# Mutating a nanobody against the UPF0311 protein BSY18_3487

Target, UPF0311 protein BSY18_3487 from Pseudomonadota: MDESALALRHSHAFDIRINFDKRWSLGPIYGGAQQGYTSIGEGSTVTGPRLNGMLVDYSGADWPVVRADGVVELNAHYMIKTDDGALIYIRNLGYVHGPLRAHGQSPDEEPAIARYFRCTPYFRAPEGPHDWLNRTVIVGVGQRRPKLIDADEPDHSLFRYYTID

Starting nanobody (numbered sequentially, not by an antibody scheme): QVQLQESGGGLVQAGDSLRLSCTTSGSTLSGYTVGWFRQAPGEEREFGASINFYGETQYADSVKGRFTISRDNAKNTVYLQMNSLKAEDTAVYYCAASREDGSDVESAYKYWGQGTQVTVSS

A model of the two together, with the target as the first chain:
Amino acid sequence: MDESALALRHSHAFDIRINFDKRWSLGPIYGGAQQGYTSIGEGSTVTGPRLNGMLVDYSGADWPVVRADGVVELNAHYMIKTDDGALIYIRNLGYVHGPLRAHGQSPDEEPAIARYFRCTPYFRAPEGPHDWLNRTVIVGVGQRRPKLIDADEPDHSLFRYYTID
Amino acid sequence: QVQLQESGGGLVQAGDSLRLSCTTSGSTLSGYTVGWFRQAPGEEREFGASINFYGETQYADSVKGRFTISRDNAKNTVYLQMNSLKAEDTAVYYCAASREDGSDVESAYKYWGQGTQVTVSS
Repeated sequence: MDESALALRHSHAFDIRINFDKRWSLGPIYGGAQQGYTSIGEGSTVTGPRLNGMLVDYSGADWPVVRADGVVELNAHYMIKTDDGALIYIRNLGYVHGPLRAHGQSPDEEPAIARYFRCTPYFRAPEGPHDWLNRTVIVGVGQRRPKLIDADEPDHSLFRYYTID
Repeated sequence: QVQLQESGGGLVQAGDSLRLSCTTSGSTLSGYTVGWFRQAPGEEREFGASINFYGETQYADSVKGRFTISRDNAKNTVYLQMNSLKAEDTAVYYCAASREDGSDVESAYKYWGQGTQVTVSS
């Protein structure tokens, strides 16, 4: 085994902020799972050293499944319009899980936001300056940002994406 | 059809704790956002806390740090743990359910329980 050739290397490529508009549950489906829906609101952005732009309003949503064991399976797809005008498709799969509230947690505490939030996006970019997305393994780390009562910021999630080099 | 039932209300003294429960018969709460609202005599009904179908919570400022909402989907129950109770917490407490997430507005909730009285004496 060539240990150096098998080393996992990564580089920060871009961040995505996804503003949420509507979040619904369609209710139980099968195997104790729940089907969700989250529409993407206006003003969602892509910012970073390798990709910059906006999400295309109304181009997509997340259709997550909440499993009986409490794991959320992400299943989002939408479009990005880059600053130079290219349209890029993204499908983002992933897992979100973590304790809602541990048994024995103090009743005076807010629920812990201890999250495993990891995703693996798949892109289809047009030929040109962005088509490296079509041949690069990318992983993401997400952070959920619920809208606080009376806060100005919308309900959103932040994603930091890294290329595997 | 969701028929909600609150329980756990009663008379307690200031500084005490109380746990309310919300459950339903004939269906499951696991696909619902559940909110707790309260109404004091002569007041409008106000938001207290909610927990969505992902387990994310919201709290009104008046109860933050003292109340904790949680859900146990295996028992089909949502709990409101109320600690450090004050006289101003005296109210009828209602649970409500919605397929929508994140709402602190009562009009977003389609299903409502009958209410349970909580009285905090000084």

All structures and changes in binding described here are computational predictions, and none was checked by measurement.

## Trial 1: G31L+Q58E

G31L+Q58E heavily underperformed the starting design, the initial reference, in silico. Binder Gly31 in CDR1 had hydrogen-bonded through its backbone to target Ser25, and Gln58 in CDR2 to the backbone of target Lys147. Glutamate lacks glutamine's hydrogen-bond donor, and leucine adds bulk, but the variant had no reliable pose in which to examine either effect.

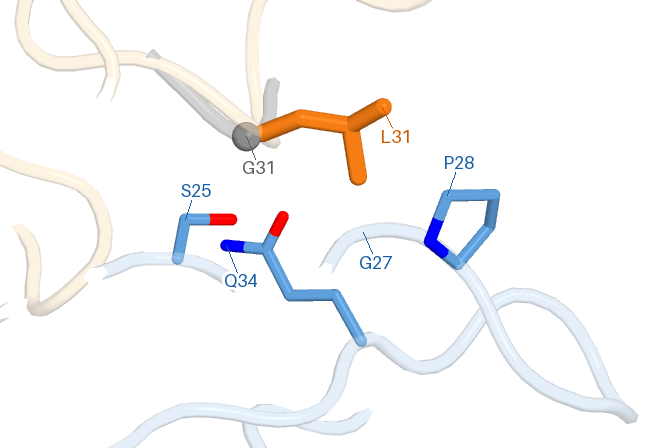
G31L beside target Ser25, Gly27, Pro28 and Gln34, with the old side chain gray, the new one orange and the target's residues blue. Each close-up shows one of several predicted models, with close polar atoms joined by dashes; the description keeps to bonds found in a majority of the models.

## Trial 2: S30W+E56D

With S30W+E56D, the modelled interface deteriorated. CDR1's Ser30 had hydrogen-bonded to target Gln34, while CDR2's Glu56 formed salt bridges with target Arg23 and Arg144. Aspartate keeps the charge but is one carbon shorter, so it may have struggled to reach both arginines. The pose was uncertain, and the bulky tryptophan could also have been responsible.

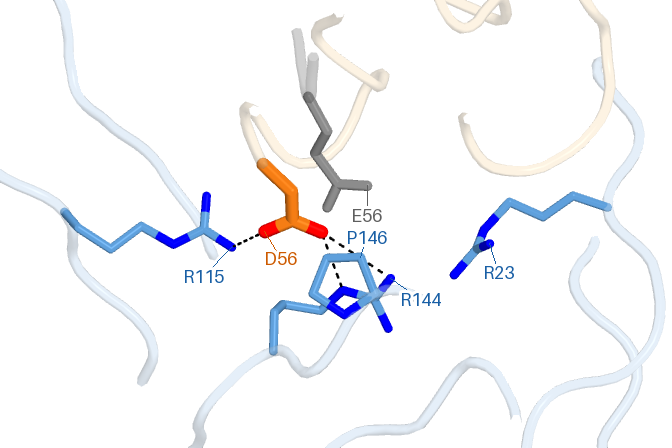
E56D with target Arg23, Arg115, Arg144 and Pro146.

## Trial 3: T28E+E56S

T28E+E56S was expected to reduce affinity sharply. Binder Thr28 in CDR1 had only grazed target Pro28, whereas Glu56 had engaged two target arginines. Serine cannot form those salt bridges, which made E56S the likelier cause, although no dependable pose emerged.

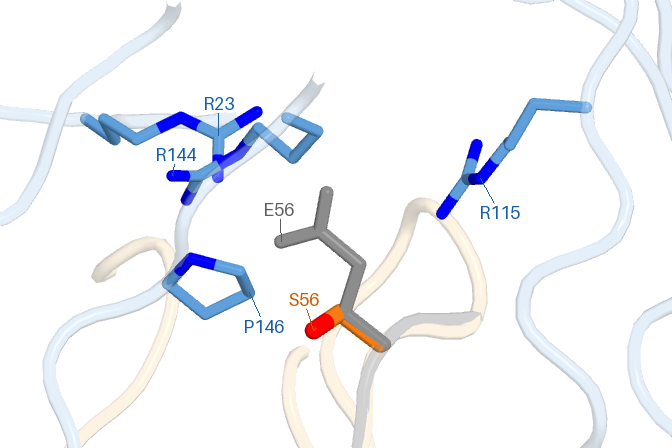
E56S laid onto the reference pose, with target Arg23, Arg115, Arg144 and Pro146.

## Trial 4: Y59N+D101Y

The modelled interface deteriorated badly under Y59N+D101Y. CDR2's Tyr59 had made only marginal contact with target Arg101 and Ile149. CDR3's Asp101 had held target Arg23 by a salt bridge, packing and a hydrogen bond between backbones. Tyrosine removed a negative charge near target Asp155, but any relief was probably outweighed by losing the salt bridge. The new contacts could not be established.

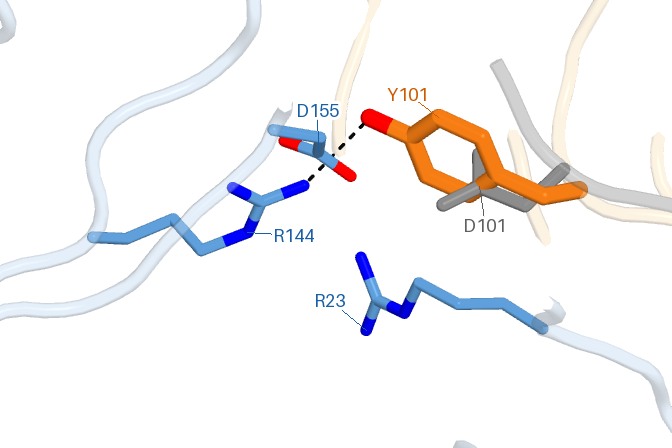
D101Y with target Arg23, Arg144 and Asp155.

## Trial 5: F53S+Y54R+G55I+D101T

F53S+Y54R+G55I+D101T fell far below the reference in silico. In CDR2, Phe53 had rested against target Trp24 and Ser25, Tyr54 against Arg23, Pro64, Val66 and Val72, and Gly55 had just brushed Leu100. The variant lost two aromatic rings and the charge that paired with target Arg23. It could not be placed confidently, and any of these losses might have mattered.

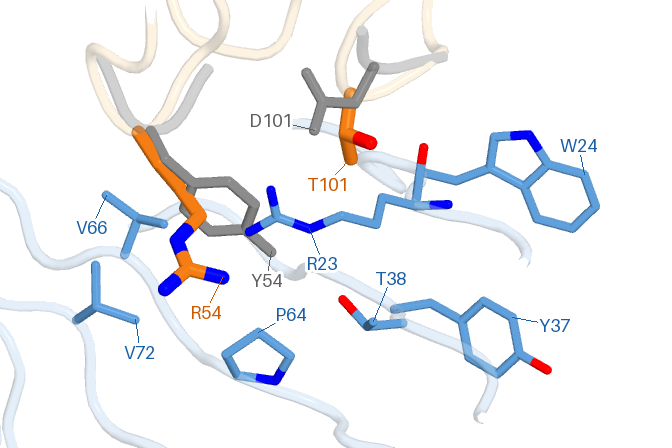
Y54R and D101T laid onto the reference pose, with target residues including Arg23, Trp24, Val66 and Val72.

## Trial 6: Y54W+G55S+Q58N+Y59H

For Y54W+G55S+Q58N+Y59H, the prediction was reduced affinity. These CDR2 mutations were fairly conservative, but tryptophan may have fitted the patch around target Val66 and Val72 less well than Tyr54. Asparagine may also have been too short for Gln58's bond to the target backbone. With the pose unresolved, both ideas remained conjecture.

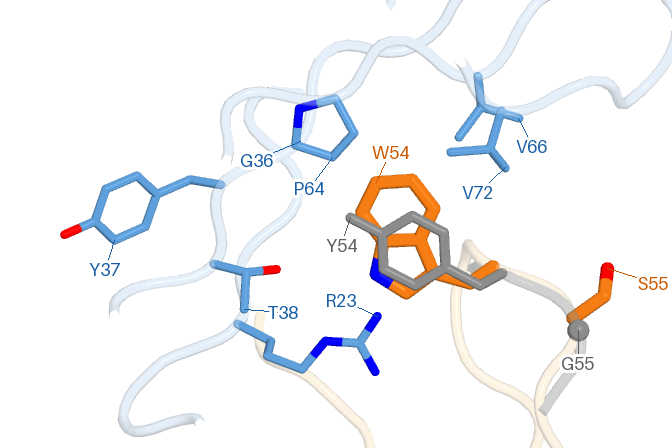
Y54W and G55S with target residues including Arg23, Pro64, Val66 and Val72.

## Trial 7: S30G+G31N+G55R+Y59N

S30G+G31N+G55R+Y59N underperformed in silico. Glycine removed the hydroxyl of binder Ser30, the residue that had bonded to target Gln34, and Arg55 added a positive charge next to Glu56 and its target arginines. The other mutations replaced a backbone contact residue and a peripheral one. No trustworthy pose showed which change mattered.

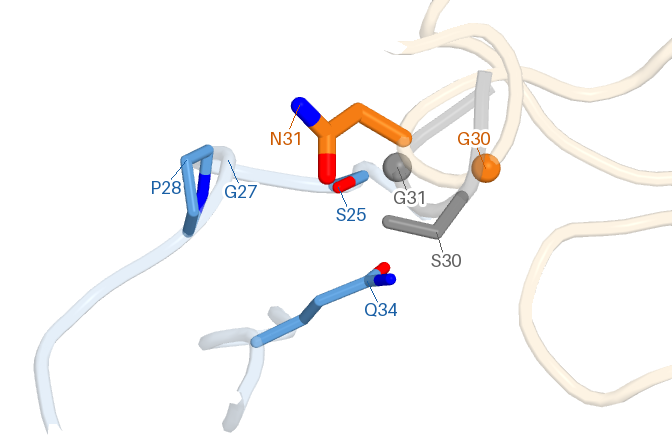
G31N and S30G with target Ser25, Gly27, Pro28 and Gln34.

## Trial 8: F53W+D104Y

F53W+D104Y was expected to enhance affinity and became the new reference. Binder Trp53 kept phenylalanine's contacts with target Trp24 and Ser25, and its larger ring also reached Arg23. In CDR3, Tyr104 lay against target Ile149 as aspartate had, presumably a better match for that nonpolar side chain.

Elsewhere, binder Tyr54 lost its contact with target Pro64, and binder Asp101 no longer sat close to the like-charged target Asp155. Neither mutation was tried alone, so the gain belonged to the pair.

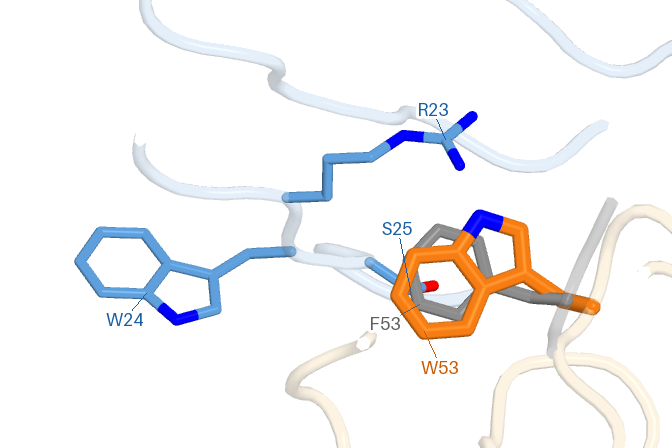
F53W with target Arg23, Trp24 and Ser25.

## Trial 9: S30P+G31E+W53Y+D101G

S30P+G31E+W53Y+D101G made the modelled interface deteriorate severely. Tyrosine offered a smaller ring than Trp53 to target Arg23, Trp24 and Ser25, and Gly101 could form no salt bridge with Arg23. Proline and glutamate may also have disturbed CDR1's hydrogen bonds to target Gln34 and Ser25, though the pose was too uncertain to tell.

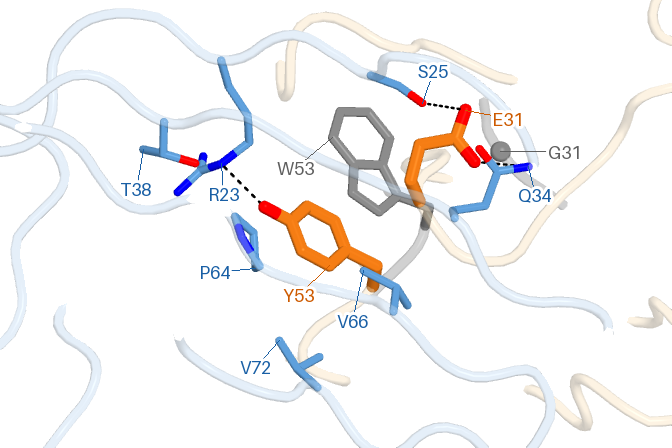
W53Y and G31E with target residues including Arg23, Ser25 and Gln34.

## Trial 10: Y54P+E56Q+Y59R+E100L

A large drop in affinity was predicted for Y54P+E56Q+Y59R+E100L. In the reference, binder Tyr59 lay against target Pro107, and CDR3's Glu100 against target Trp24. Proline removed the ring that covered target Val66 and Val72, while glutamine kept Glu56's length without its charge. The result fitted a need for an acid at position 56, but four mutations and no settled pose made this weak evidence.

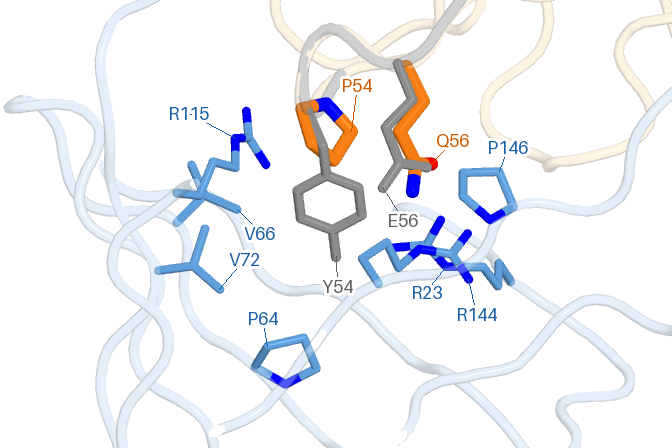
E56Q and Y54P laid onto the reference pose, with target residues including Arg23, Val66, Val72 and Arg144.

## Trial 11: G31F+D101T

G31F+D101T underperformed the reference in silico. Binder Phe31 kept the backbone bond to target Ser25, added one to Gln34, and packed against Gly27, Pro28 and Gln34. Thr101 kept the backbone bond and packing with target Arg23 but lost the salt bridge.

Binder Tyr54 also regained target Pro64, and binder Arg99 traded its packing on target Ser25 for another hydrogen bond. The extra contacts brought no net gain, which suggested that the charge on Asp101 mattered, although a cost from phenylalanine could not be excluded.

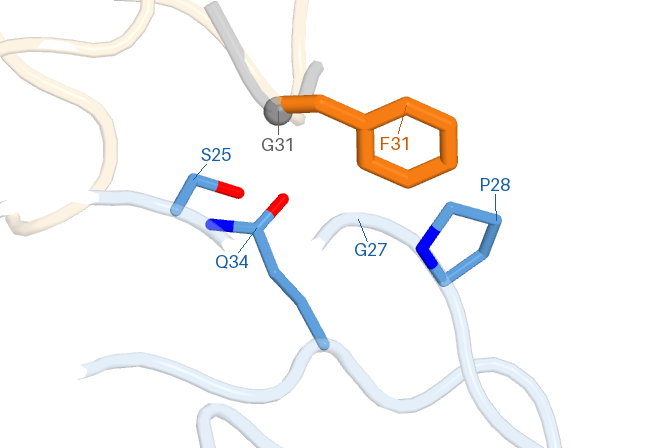
G31F with target Ser25, Gly27, Pro28 and Gln34.

## Trial 12: Y54R+T57V+R99S+Y104D

Under Y54R+T57V+R99S+Y104D, the modelled interface deteriorated greatly. Binder Thr57 had hardly met target Arg101, while CDR3's Arg99 had packed against target Ser25 and bonded to its backbone. Arginine at position 54 probably suited neither the target's valines nor its positive Arg23, and Y104D took the ring away from target Ile149. No reliable pose was available to check this.

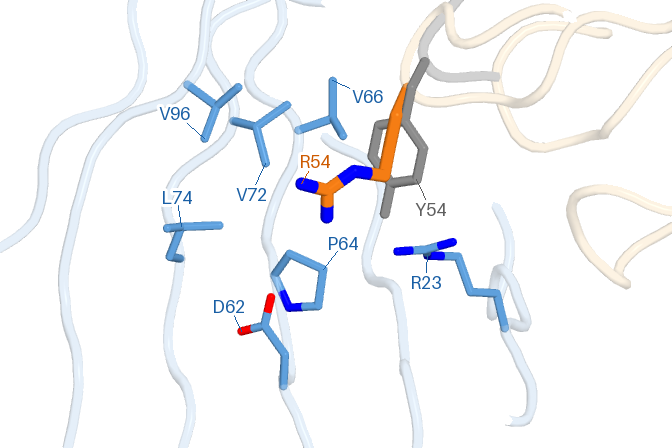
Y54R with target residues including Arg23, Pro64, Val66 and Val72.

## Trial 13: S30R+N52D+Y54K+Y104R

S30R+N52D+Y54K+Y104R was expected to reduce affinity substantially, and its pose was unresolved. CDR2's Asn52 had only skimmed target Arg23, so an acid there could in principle have helped. However, the other mutations brought positive charges toward a surface already bearing Arg23, Arg144 and Lys147. Repulsion and the loss of both tyrosine rings were plausible causes.

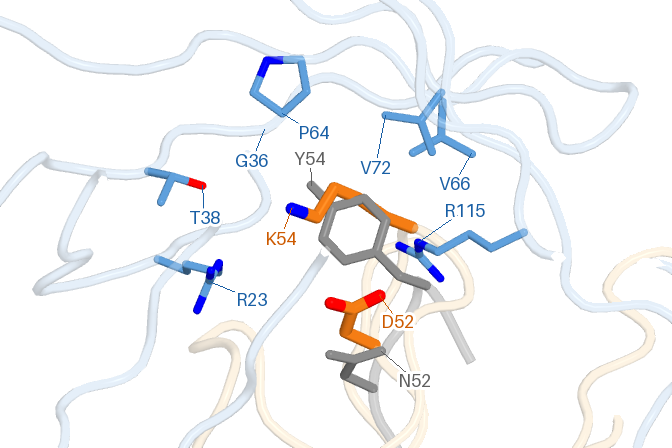
Y54K and N52D with target residues including Arg23, Val66, Val72 and Arg115.

## Trial 14: G31T+Y32M+Q58L+R99N

With G31T+Y32M+Q58L+R99N, the modelled interface improved, and this variant became the reference. Binder Thr31 kept the backbone bond to target Ser25 and added packing against Gly27 and Gln34. Leu58 gave up glutamine's bond to the backbone of target Lys147 for a hydrophobic contact with Ile149. Asn99 lost arginine's packing on target Ser25 but kept the bond between backbones. Position 32 made no steady contact before or after.

Other binder residues shifted too: Trp53 reached target Gln34, Glu100 formed a salt bridge with Lys22, and Tyr104 packed against Lys147, while Ser30 lost its bond to Gln34. The added packing and removal of a positive charge may both have helped, but no single mutation could be credited.

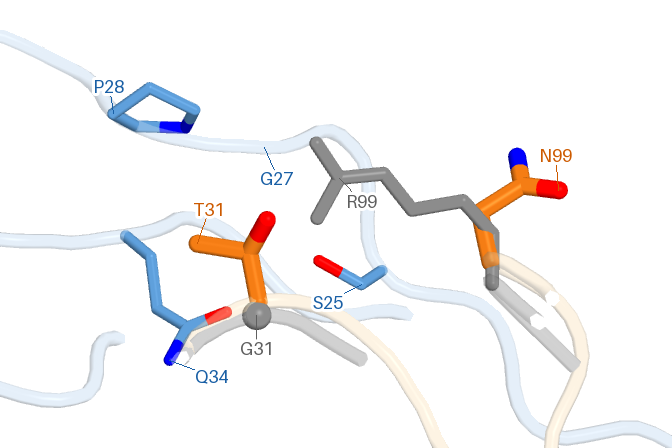
R99N and G31T with target Ser25, Gly27, Pro28 and Gln34.

## Trial 15: S30H+W53H+L58W+Y104N

S30H+W53H+L58W+Y104N underperformed by a wide margin in silico. Binder His53 still touched target Ser25 and Gln34, gaining a backbone bond to the latter, but lost Arg23 and Trp24. Asn104 kept only target Ile149, whereas tyrosine had also packed against Lys147 and bonded to the backbone of Asp150.

Binder Trp58 retained target Ile149 and added a bond to the Lys147 backbone, and His30 stayed as peripheral as serine. Shrinking the side chains at 53 and 104 seemed to cost more than the new bonds returned.

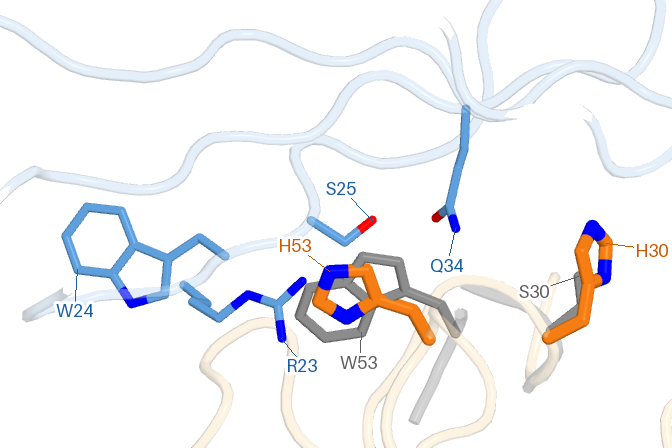
W53H and S30H with target Arg23, Trp24, Ser25 and Gln34.

## Trial 16: W53H+Y54I+L58G+Y59S

W53H+Y54I+L58G+Y59S was expected to reduce affinity greatly. All four CDR2 side chains became smaller, probably thinning the packing against target Arg23, Trp24, the two valines and Ile149. Binder Tyr59 had bonded to target Gln105 through the backbone, which serine could in principle also do. The model gave no dependable pose to show which contacts survived.

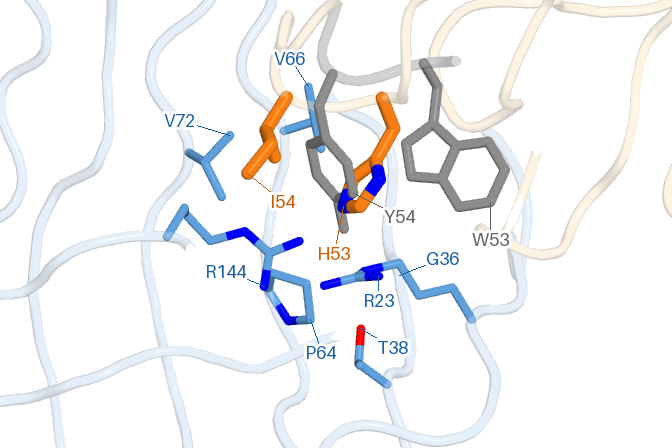
Y54I and W53H with target residues including Arg23, Val66, Val72 and Arg144.

## The final design and what the target favors

The best design came from trial 14 and carried G31T+Y32M+F53W+Q58L+R99N+D104Y. It far outperformed the starting nanobody in silico, with a moderately confident predicted interface.

Final sequence: QVQLQESGGGLVQAGDSLRLSCTTSGSTLSTMTVGWFRQAPGEEREFGASINWYGETLYADSVKGRFTISRDNAKNTVYLQMNSLKAEDTAVYYCAASNEDGSYVESAYKYWGQGTQVTVSS

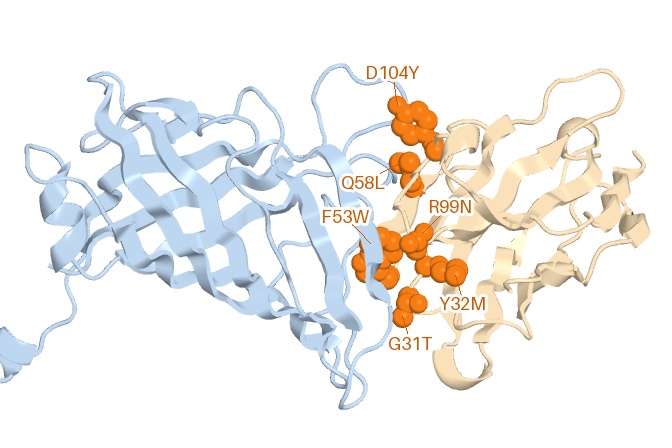
The final complex, with the target pale blue, the binder pale orange and the side chains that differ from the start as orange spheres.

The predictions favored a binder that gripped the target strand from Lys22 to Ser25. Binder positions 31, 99 and 101 supplied backbone hydrogen bonds, with compact, polar threonine and asparagine sufficing at the first two. Acids met the target's positive charges: Glu56 paired with Arg23 and Arg144, Asp101 with Arg23, and Glu100 with Lys22.

Around these, the models favored aromatic and hydrophobic packing. Binder Trp53 spanned target Arg23, Trp24, Ser25 and Gln34, and Tyr54 covered Val66 and Val72. Framework Phe47, Leu58 and Tyr104 gathered around target Ile149, while Tyr59 and framework Lys64 met target Gln105 at the edge.

The predictions argued against shortening or neutralizing the acids at binder positions 56 and 101, replacing Tyr54, shrinking the rings at 53 and 104, and adding positive charge near the target's arginines. Every mutation came in a combination, and many variants lacked a reliable pose, so these preferences are inferences from recurring patterns.